# A nanobody against a DUF370 domain-containing protein

The surface covered by the binder ran along one helix of the target, over the strands beside it and across the neighbouring loops, mixing charged side chains with exposed nonpolar ones. The target was a DUF370 domain-containing protein from Bacillota, possibly a single domain of it, and the binder was a 126-residue nanobody. All structures and outcomes here were computed, and none was measured in an experiment.

Target sequence: MYIHLGNEISVSDKCVTGIFDLENTTIGKATKEFLERAEREKRVVNVSYEMPKSFIVCNERGREVVYISQISVATLRKRANTLF

Starting nanobody: EVQLQASGGGLVQAGGSLRLSCAASGRTNRVYQMAWFRQAPGKEREFVTAIHWLLGSTSYTDSVKGRFTISRDNAKNTVYLEMNSLKPEDTAVYYCATATTFGFRISARPGEYQYWGQGTQVTVSS

Modelled complex:
Amino acid sequence: MYIHLGNEISVSDKCVTGIFDLENTTIGKATKEFLERAEREKRVVNVSYEMPKSFIVCNERGREVVYISQISVATLRKRANTLF
Amino acid sequence: EVQLQASGGGLVQAGGSLRLSCAASGRTNRVYQMAWFRQAPGKEREFVTAIHWLLGSTSYTDSVKGRFTISRDNAKNTVYLEMNSLKPEDTAVYYCATATTFGFRISARPGEYQYWGQGTQVTVSS
């Protein structure tokens, strides 16, 4: 099953390792370093270049990929939960 | 589109201080980082400092660390540059710029910035 992240981009629910909030939470130092490192290593996929609400961590064939989505964490988690 | 208005430049003696402002207007919900660049006569435009709108991260070129401080007021869509202990080599036109393509890392490359203010002259006399 696939989870829609916006702009016709979808990821397999089997690959998702986490869904994280960017709009309603304080972004700690460890998270900032993780996101900056993922971008430096070209592991970030921007679903849209508008202000993001969430990031989604996936393992895609042994490669960690971080998707940046404008869809809220609540909506994405509901979509993920309806697959189970 | 985003419009940027830089202000606060002027003439100051070495060792003095100035505060620059850069106000953003227009489609400001797409501003993800704002930076200051400077260009002295006959030189290439160089990165001075930037602040990330989402992460709050800052970056400074080595020659201004400890003397310059960038800050932001998100409610006013404005960044400030506090410049202390000014030196004649700081003399330049200071430009503010914004990136509207989202990224987590601050870029020092001018080509990564889509909108530019007209600049404000800073002159530091010895």

Numbering runs sequentially along each chain, without an antibody scheme. Each trial made one substitution in the running best, which at first was the starting nanobody.

## CDR3 and CDR2 along the target helix

Once valine was put in place of the binder's Phe104, in CDR3, the nanobody was predicted to grip the target far more loosely than the running best did. The phenylalanine had rested against the target's Leu35 and Glu36 in the helix and Val44 and Ile68 in the strands, with its backbone hydrogen-bonded to the target's Glu39. The variant could not be placed reliably. Valine is nonpolar too, but was probably too short to span this patch.

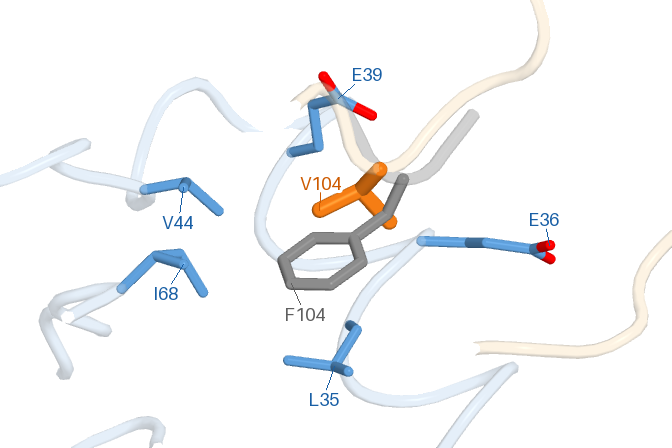
Valine (orange) in place of the binder's Phe104 (gray), with the target's Leu35, Glu36, Glu39, Val44 and Ile68 in blue. These views use one predicted model apiece and draw its polar contacts as dashes; the description keeps to bonds found in a majority of the models.

The predicted affinity of the variant with histidine in place of Leu55, in CDR2, came out far behind the running best. The leucine had lain against the target's Ile27 and Lys32, and its backbone had hydrogen-bonded to that lysine. No dependable binding geometry emerged for histidine. A polar ring may have been a poor partner for an isoleucine and the hydrocarbon stem of a lysine.

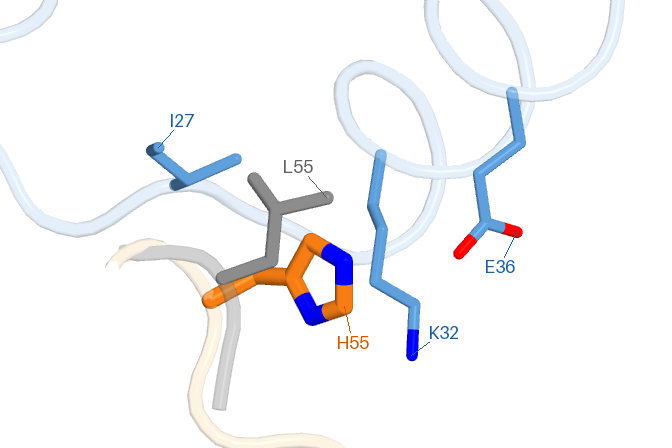
Histidine in place of the binder's Leu55, near the target's Ile27, Lys32 and Glu36.

Trial 3 put asparagine in place of Arg105, in CDR3. It helped predicted binding. The arginine had leaned on the target's Glu36, Glu39 and Arg40, bringing its positive charge close to that of Arg40. Asparagine kept the contact with Glu36 and its own backbone bond to Glu39, and added hydrogen bonds to the Glu36 backbone and to Glu39 and Arg40. A neutral amide can both donate and accept, which plausibly suited this mix of charges. The variant became the running best.

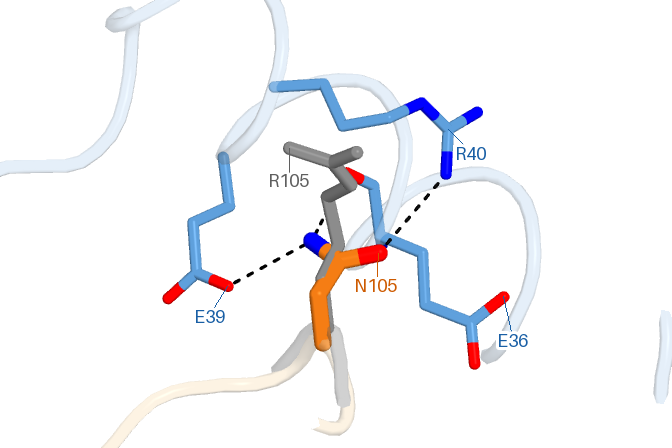
Asparagine in place of the binder's Arg105, beside the target's Glu36, Glu39 and Arg40.

Tryptophan in place of Phe104 on the binder sent predicted binding far below the running best. In the Asn105 design, the phenyl ring touched the target's Glu39 as well as Leu35, Glu36, Val44 and Ile68. With tryptophan, the nanobody's position became uncertain. Aromatic character was apparently not enough, and the larger double ring may not have fitted between helix and strands.

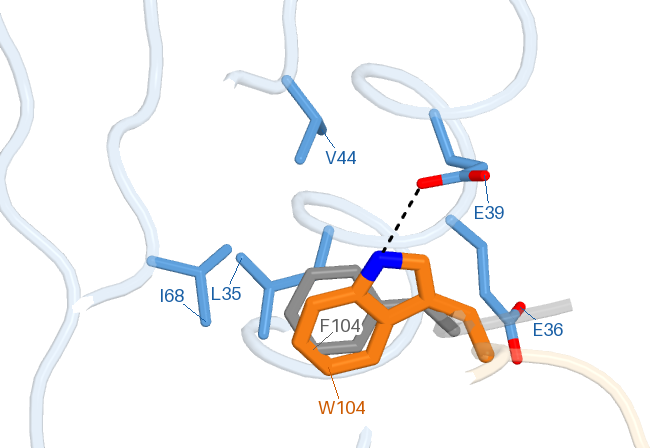
Tryptophan in place of the binder's Phe104, among the target's Leu35, Glu36, Glu39, Val44 and Ile68.

When valine was introduced in place of Phe104, this time alongside Asn105, the prediction was much looser binding. Again no trustworthy arrangement replaced the ring's packing on the target's Leu35, Val44 and Ile68. The neighbouring asparagine's hydrogen bonds evidently could not make up for the smaller side chain.

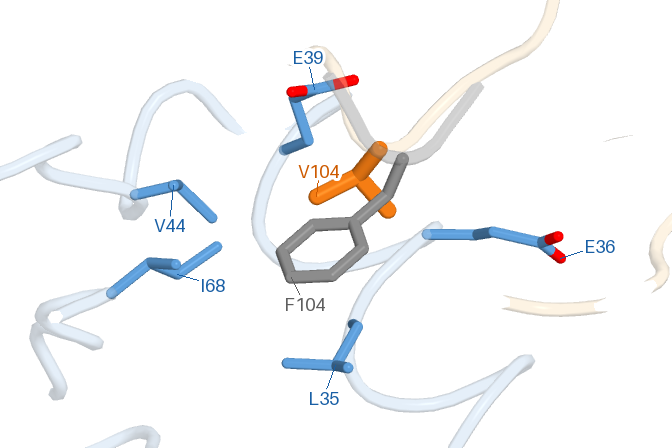
Valine in place of the binder's Phe104, with the target's Leu35, Glu36, Glu39, Val44 and Ile68.

With leucine in place of Phe104, the modelled complex seemed far more loosely bound. Leucine comes closer than valine to phenylalanine's size and is strongly hydrophobic, yet it too left the binder without a well-defined position. This suggested that the patch around the target's Leu35, Val44 and Ile68 selected for shape, perhaps a flat ring, as well as for nonpolar bulk.

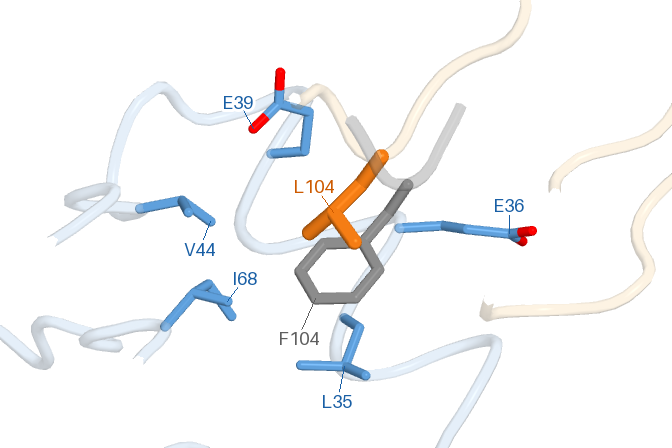
Leucine in place of the binder's Phe104, facing the target's Leu35, Glu36, Glu39, Val44 and Ile68.

## CDR1 and CDR2 at the target loops

Once asparagine stood in place of Arg30, in CDR1, the binder was expected to hold the target more tightly than the running best did. Both the old and the new side chain only grazed the target's loop residue Glu50, so the contacts did not explain the gain. The positive charge, although near a glutamate, appeared dispensable. Asn30 was carried forward with Asn105.

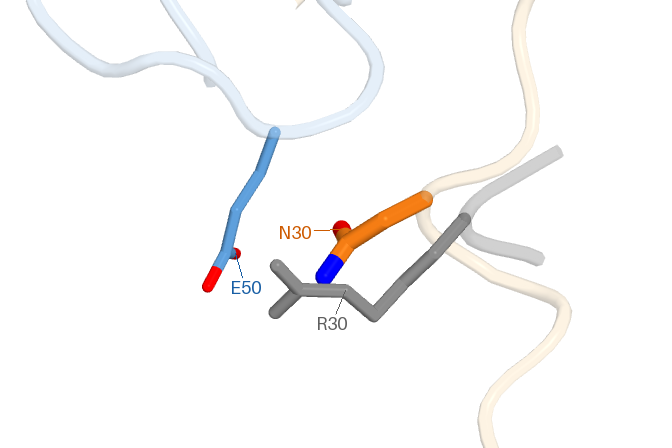
Asparagine in place of the binder's Arg30, near the target's Glu50.

Set against the running best, the computed affinity of the variant with tyrosine in place of Leu54, in CDR2, fell far behind. By this stage the leucine nestled against the target's Ile27, Met51 and Pro52. Tyrosine kept only Met51, although the binder's Tyr32 picked up a contact with Pro52. The longer, hydroxyl-tipped ring seemed unable to bridge the two nonpolar loops as the compact leucine had.

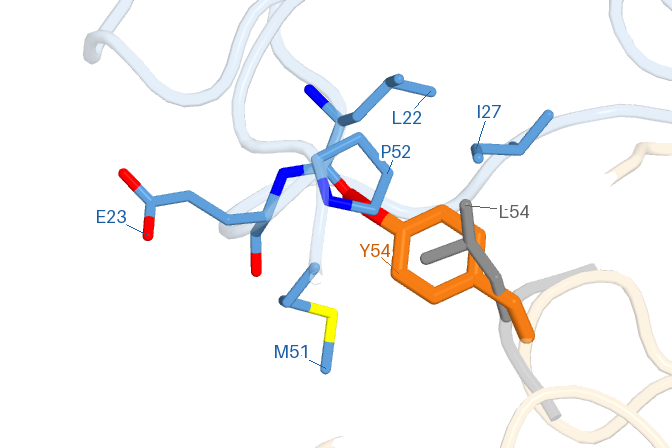
Tyrosine in place of the binder's Leu54, with the target's Leu22, Glu23, Ile27, Met51 and Pro52.

## The CDR3 contacts and the edge of CDR1

Trial 9 concerned serine in place of the binder's Asn105. It hurt predicted binding. Serine preserved the hydrogen bonds to the target's Glu39, but lost the packing on Glu36 and the bonds to the Glu36 backbone and Arg40. Its short hydroxyl side chain probably could not reach all the partners that the amide had served.

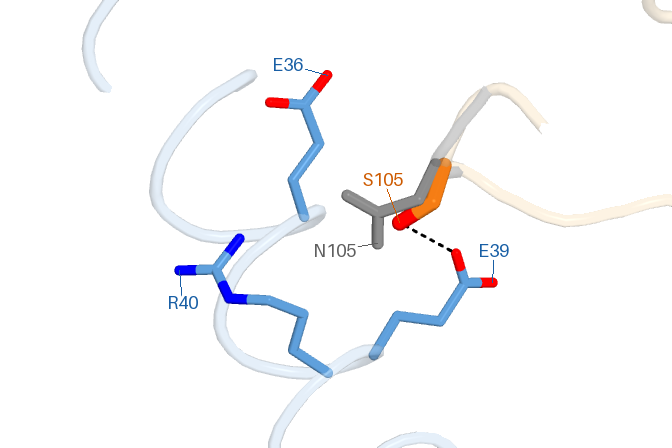
Serine in place of the binder's Asn105, beside the target's Glu36, Glu39 and Arg40.

Methionine in place of Phe104 on the binder left computed binding far down on the running best. The ring's contacts with the target's helix and strands gave way to a complex with no settled geometry. Methionine has comparable length and can adapt to many pockets, but a thin, flexible chain presumably could not reproduce the broad face of a phenyl ring.

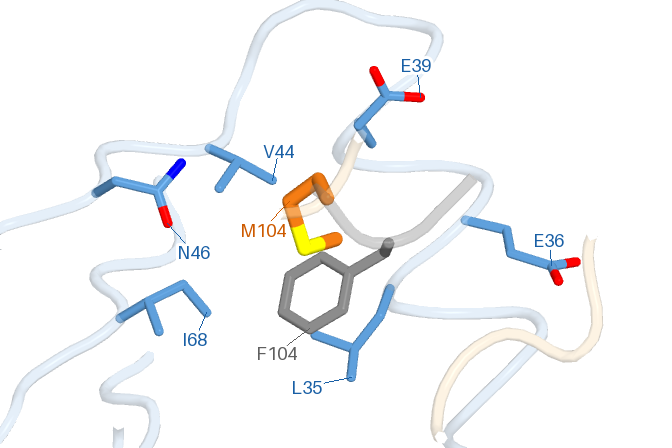
Methionine in place of the binder's Phe104, among the target's Leu35, Glu36, Glu39, Val44, Asn46 and Ile68.

When valine was introduced in place of Phe104 in the design carrying both Asn30 and Asn105, much looser binding was predicted. As before, the nanobody could not be positioned with confidence. The change in CDR1 had apparently not eased its dependence on the ring lying against the target's Leu35, Val44 and Ile68.

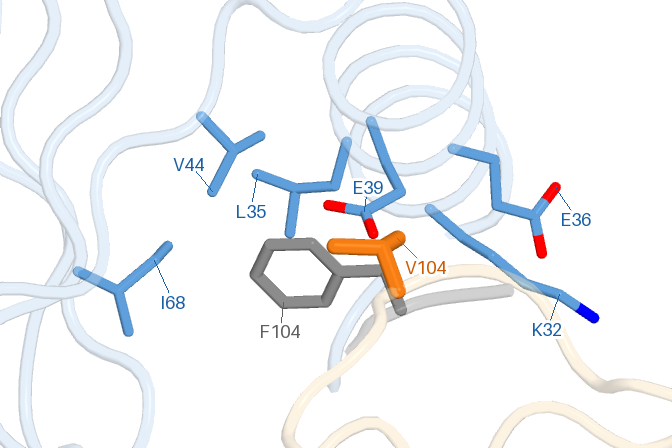
Valine in place of the binder's Phe104, with the target's Lys32, Leu35, Glu36, Glu39, Val44 and Ile68.

With phenylalanine in place of Asn29, in CDR1, the predicted complex seemed more loosely bound. The asparagine had only brushed the target's Met51, and phenylalanine made no lasting contact with the target. So small a change in contacts hardly explained the loss, though an unpartnered hydrophobic ring might have disturbed the binder's loop.

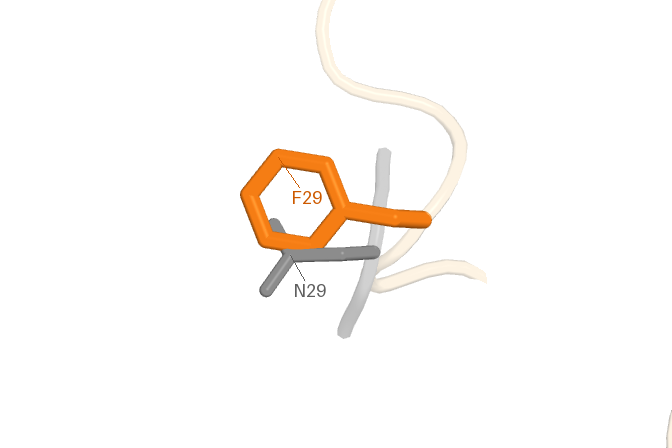
Phenylalanine in place of the binder's Asn29, with no target residue close enough to be drawn.

Once glutamate was put in place of Asn105, the binder was predicted to grip the target far more loosely than the running best did. Glutamate formed a salt bridge with the target's Arg40, packed on Glu36 and Arg40, and kept its backbone bond to Glu39. However, it lost the amide's hydrogen-bond network and placed a negative charge near Glu39. Elsewhere, the binder's Leu54 shifted from the target's Ile27 to Leu22. Like arginine before it, glutamate met a like charge here, which probably helped to outweigh the salt bridge.

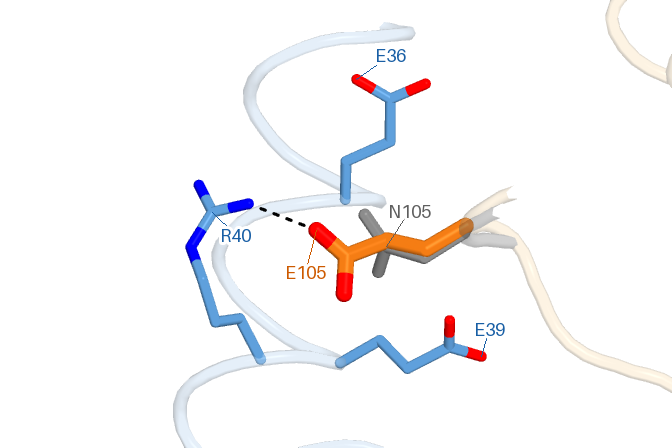
Glutamate in place of the binder's Asn105, beside the target's Glu36, Glu39 and Arg40.

The modelled affinity of the variant with tryptophan in place of Thr101, in CDR3, came out behind the running best. Threonine had sat against the target's loop residue Tyr49, whereas tryptophan found no steady partner on the target. Two aromatic rings can stack, but the bulky indole may have lacked the room or orientation to do so.

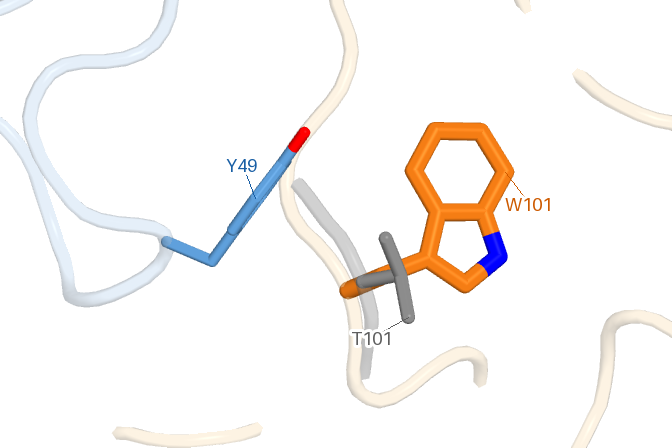
Tryptophan in place of the binder's Thr101, near the target's Tyr49.

Trial 15 put arginine in place of Gly103, in CDR3. It helped predicted binding. Glycine had scarcely reached the target's Glu39, while arginine packed against it, and the binder's Leu54 gained a contact with the target's Leu22. The added surface and a positive charge near the glutamate may both have contributed, although no salt bridge was seen. Arg103 joined Asn30 and Asn105 in the running best.

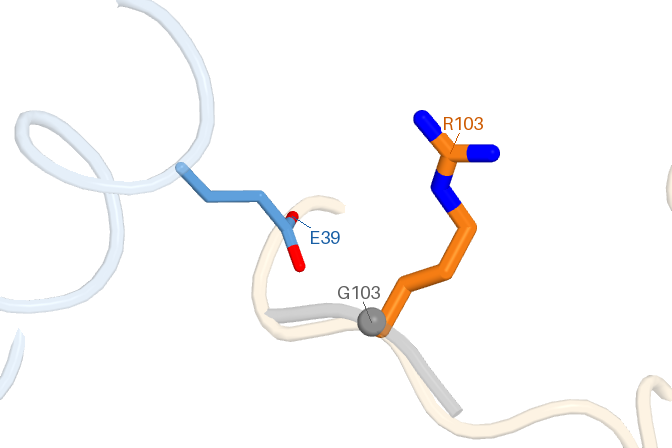
Arginine in place of the binder's Gly103, next to the target's Glu39.

## Aromatic side chains facing the helix and loops

Tryptophan in place of Phe104 on the binder, now beside Arg103, put predicted binding far below the running best. Phenylalanine had still covered the target's Leu35, Glu36, Glu39, Val44 and Ile68, and the variant again had no reliable placement. The new neighbour did not seem to make the site more tolerant of a larger ring.

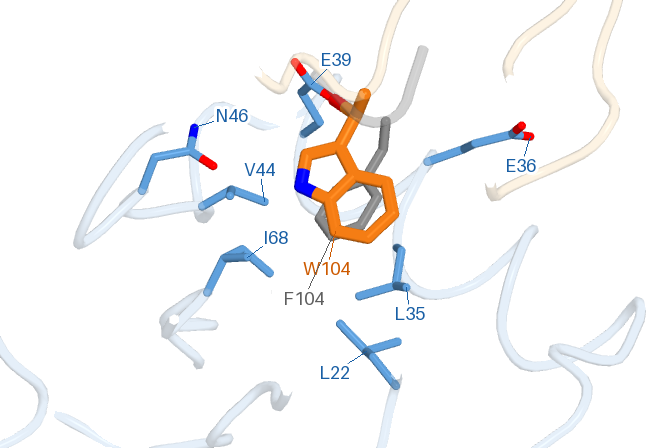
Tryptophan in place of the binder's Phe104, with the target's Leu22, Leu35, Glu36, Glu39, Val44, Asn46 and Ile68.

When histidine was introduced in place of Phe104, the computed result was much looser binding, with the nanobody's position left in doubt. Histidine is flat, but smaller and more polar than phenylalanine, and probably made a poor cover for the target's Leu35, Val44 and Ile68. Together with the other substitutions here, it suggested that size, shape and nonpolar character all mattered.

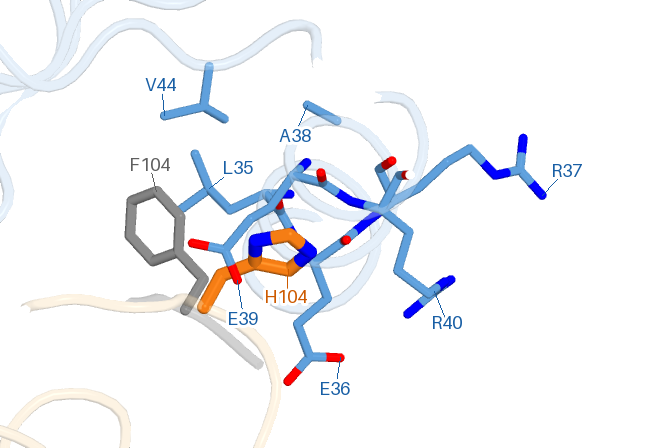
Histidine in place of the binder's Phe104, laid onto the earlier design's pose, with the target's Leu35 through Arg40 and Val44.

With histidine in place of Tyr32, in CDR1, the modelled complex seemed more tightly bound. Tyrosine had packed on the target's Tyr49, Glu50 and Met51 and hydrogen-bonded to their backbone. Histidine retained only the packing on Met51, while the binder's Phe102 gained a contact with that methionine. The smaller ring may have let CDR3 settle closer, but the contacts alone did not explain an improvement that gave up so much. His32 was kept.

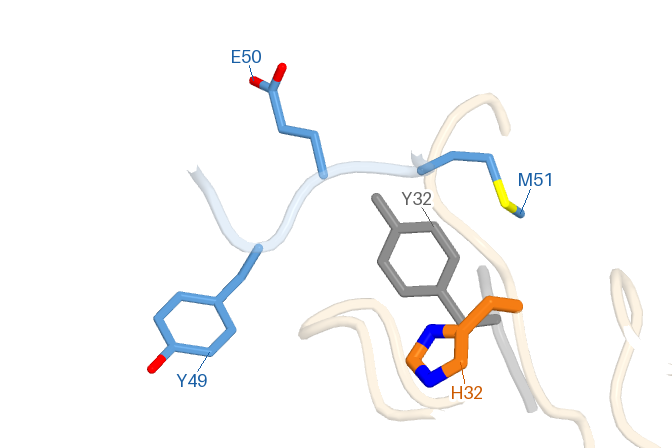
Histidine in place of the binder's Tyr32, beside the target's Tyr49, Glu50 and Met51.

## The assembled interface

The best design overall carried Asn30, His32, Arg103 and Asn105. It was predicted to bind far better than the starting nanobody, with a confidently modelled interface.

Final nanobody: EVQLQASGGGLVQAGGSLRLSCAASGRTNNVHQMAWFRQAPGKEREFVTAIHWLLGSTSYTDSVKGRFTISRDNAKNTVYLEMNSLKPEDTAVYYCATATTFRFNISARPGEYQYWGQGTQVTVSS

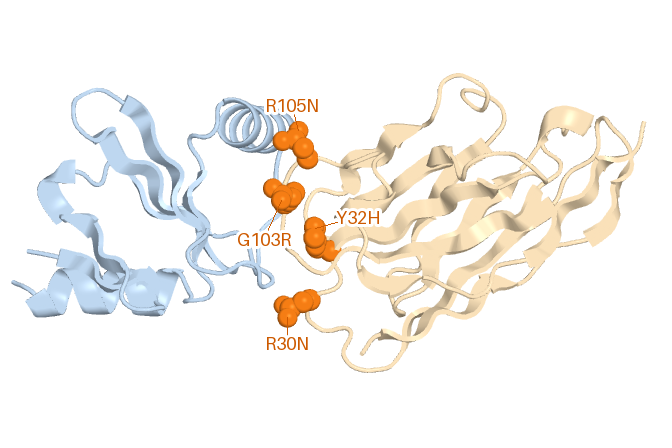
The whole final complex, with the target pale blue, the binder pale orange and the side chains that differ from the start as orange spheres.

In this complex, the binder's Asn30 packed on the target's Glu50 and hydrogen-bonded to the Met51 backbone. The binder's Phe102 lay against the target's Tyr49, Met51, Pro52 and Ile68, and formed a backbone-to-backbone hydrogen bond with Tyr49. The binder's Ser57 hydrogen-bonded to the target's Glu36, as it had at the start. Neither Phe102 nor Ser57 was varied. Arg103 was no longer among the binder's clear contacts, so the reason for its benefit remained tentative.

## What this target wants from a binder

Above all, the predictions favored phenylalanine at binder position 104, covering the target's Leu35, Val44 and Ile68. Smaller, larger, more flexible and more polar replacements all fared far worse. Beside it, they favored a neutral amide at 105 to hydrogen-bond with the target's Glu36, Glu39 and Arg40, over either a charged residue or a short serine, and arginine over glycine at 103.

In CDR2, the predictions favored leucines at 54 and 55 against the nonpolar surface around the target's Ile27, and disfavored tyrosine at 54 and histidine at 55. Along the target's Tyr49 to Pro52 loop, they favored modest polar side chains on the binder, namely asparagine at 30, histidine at 32 and threonine at 101, next to the ring of Phe102. They argued against large aromatics at binder positions 29 and 101, where the extra bulk found nothing to hold.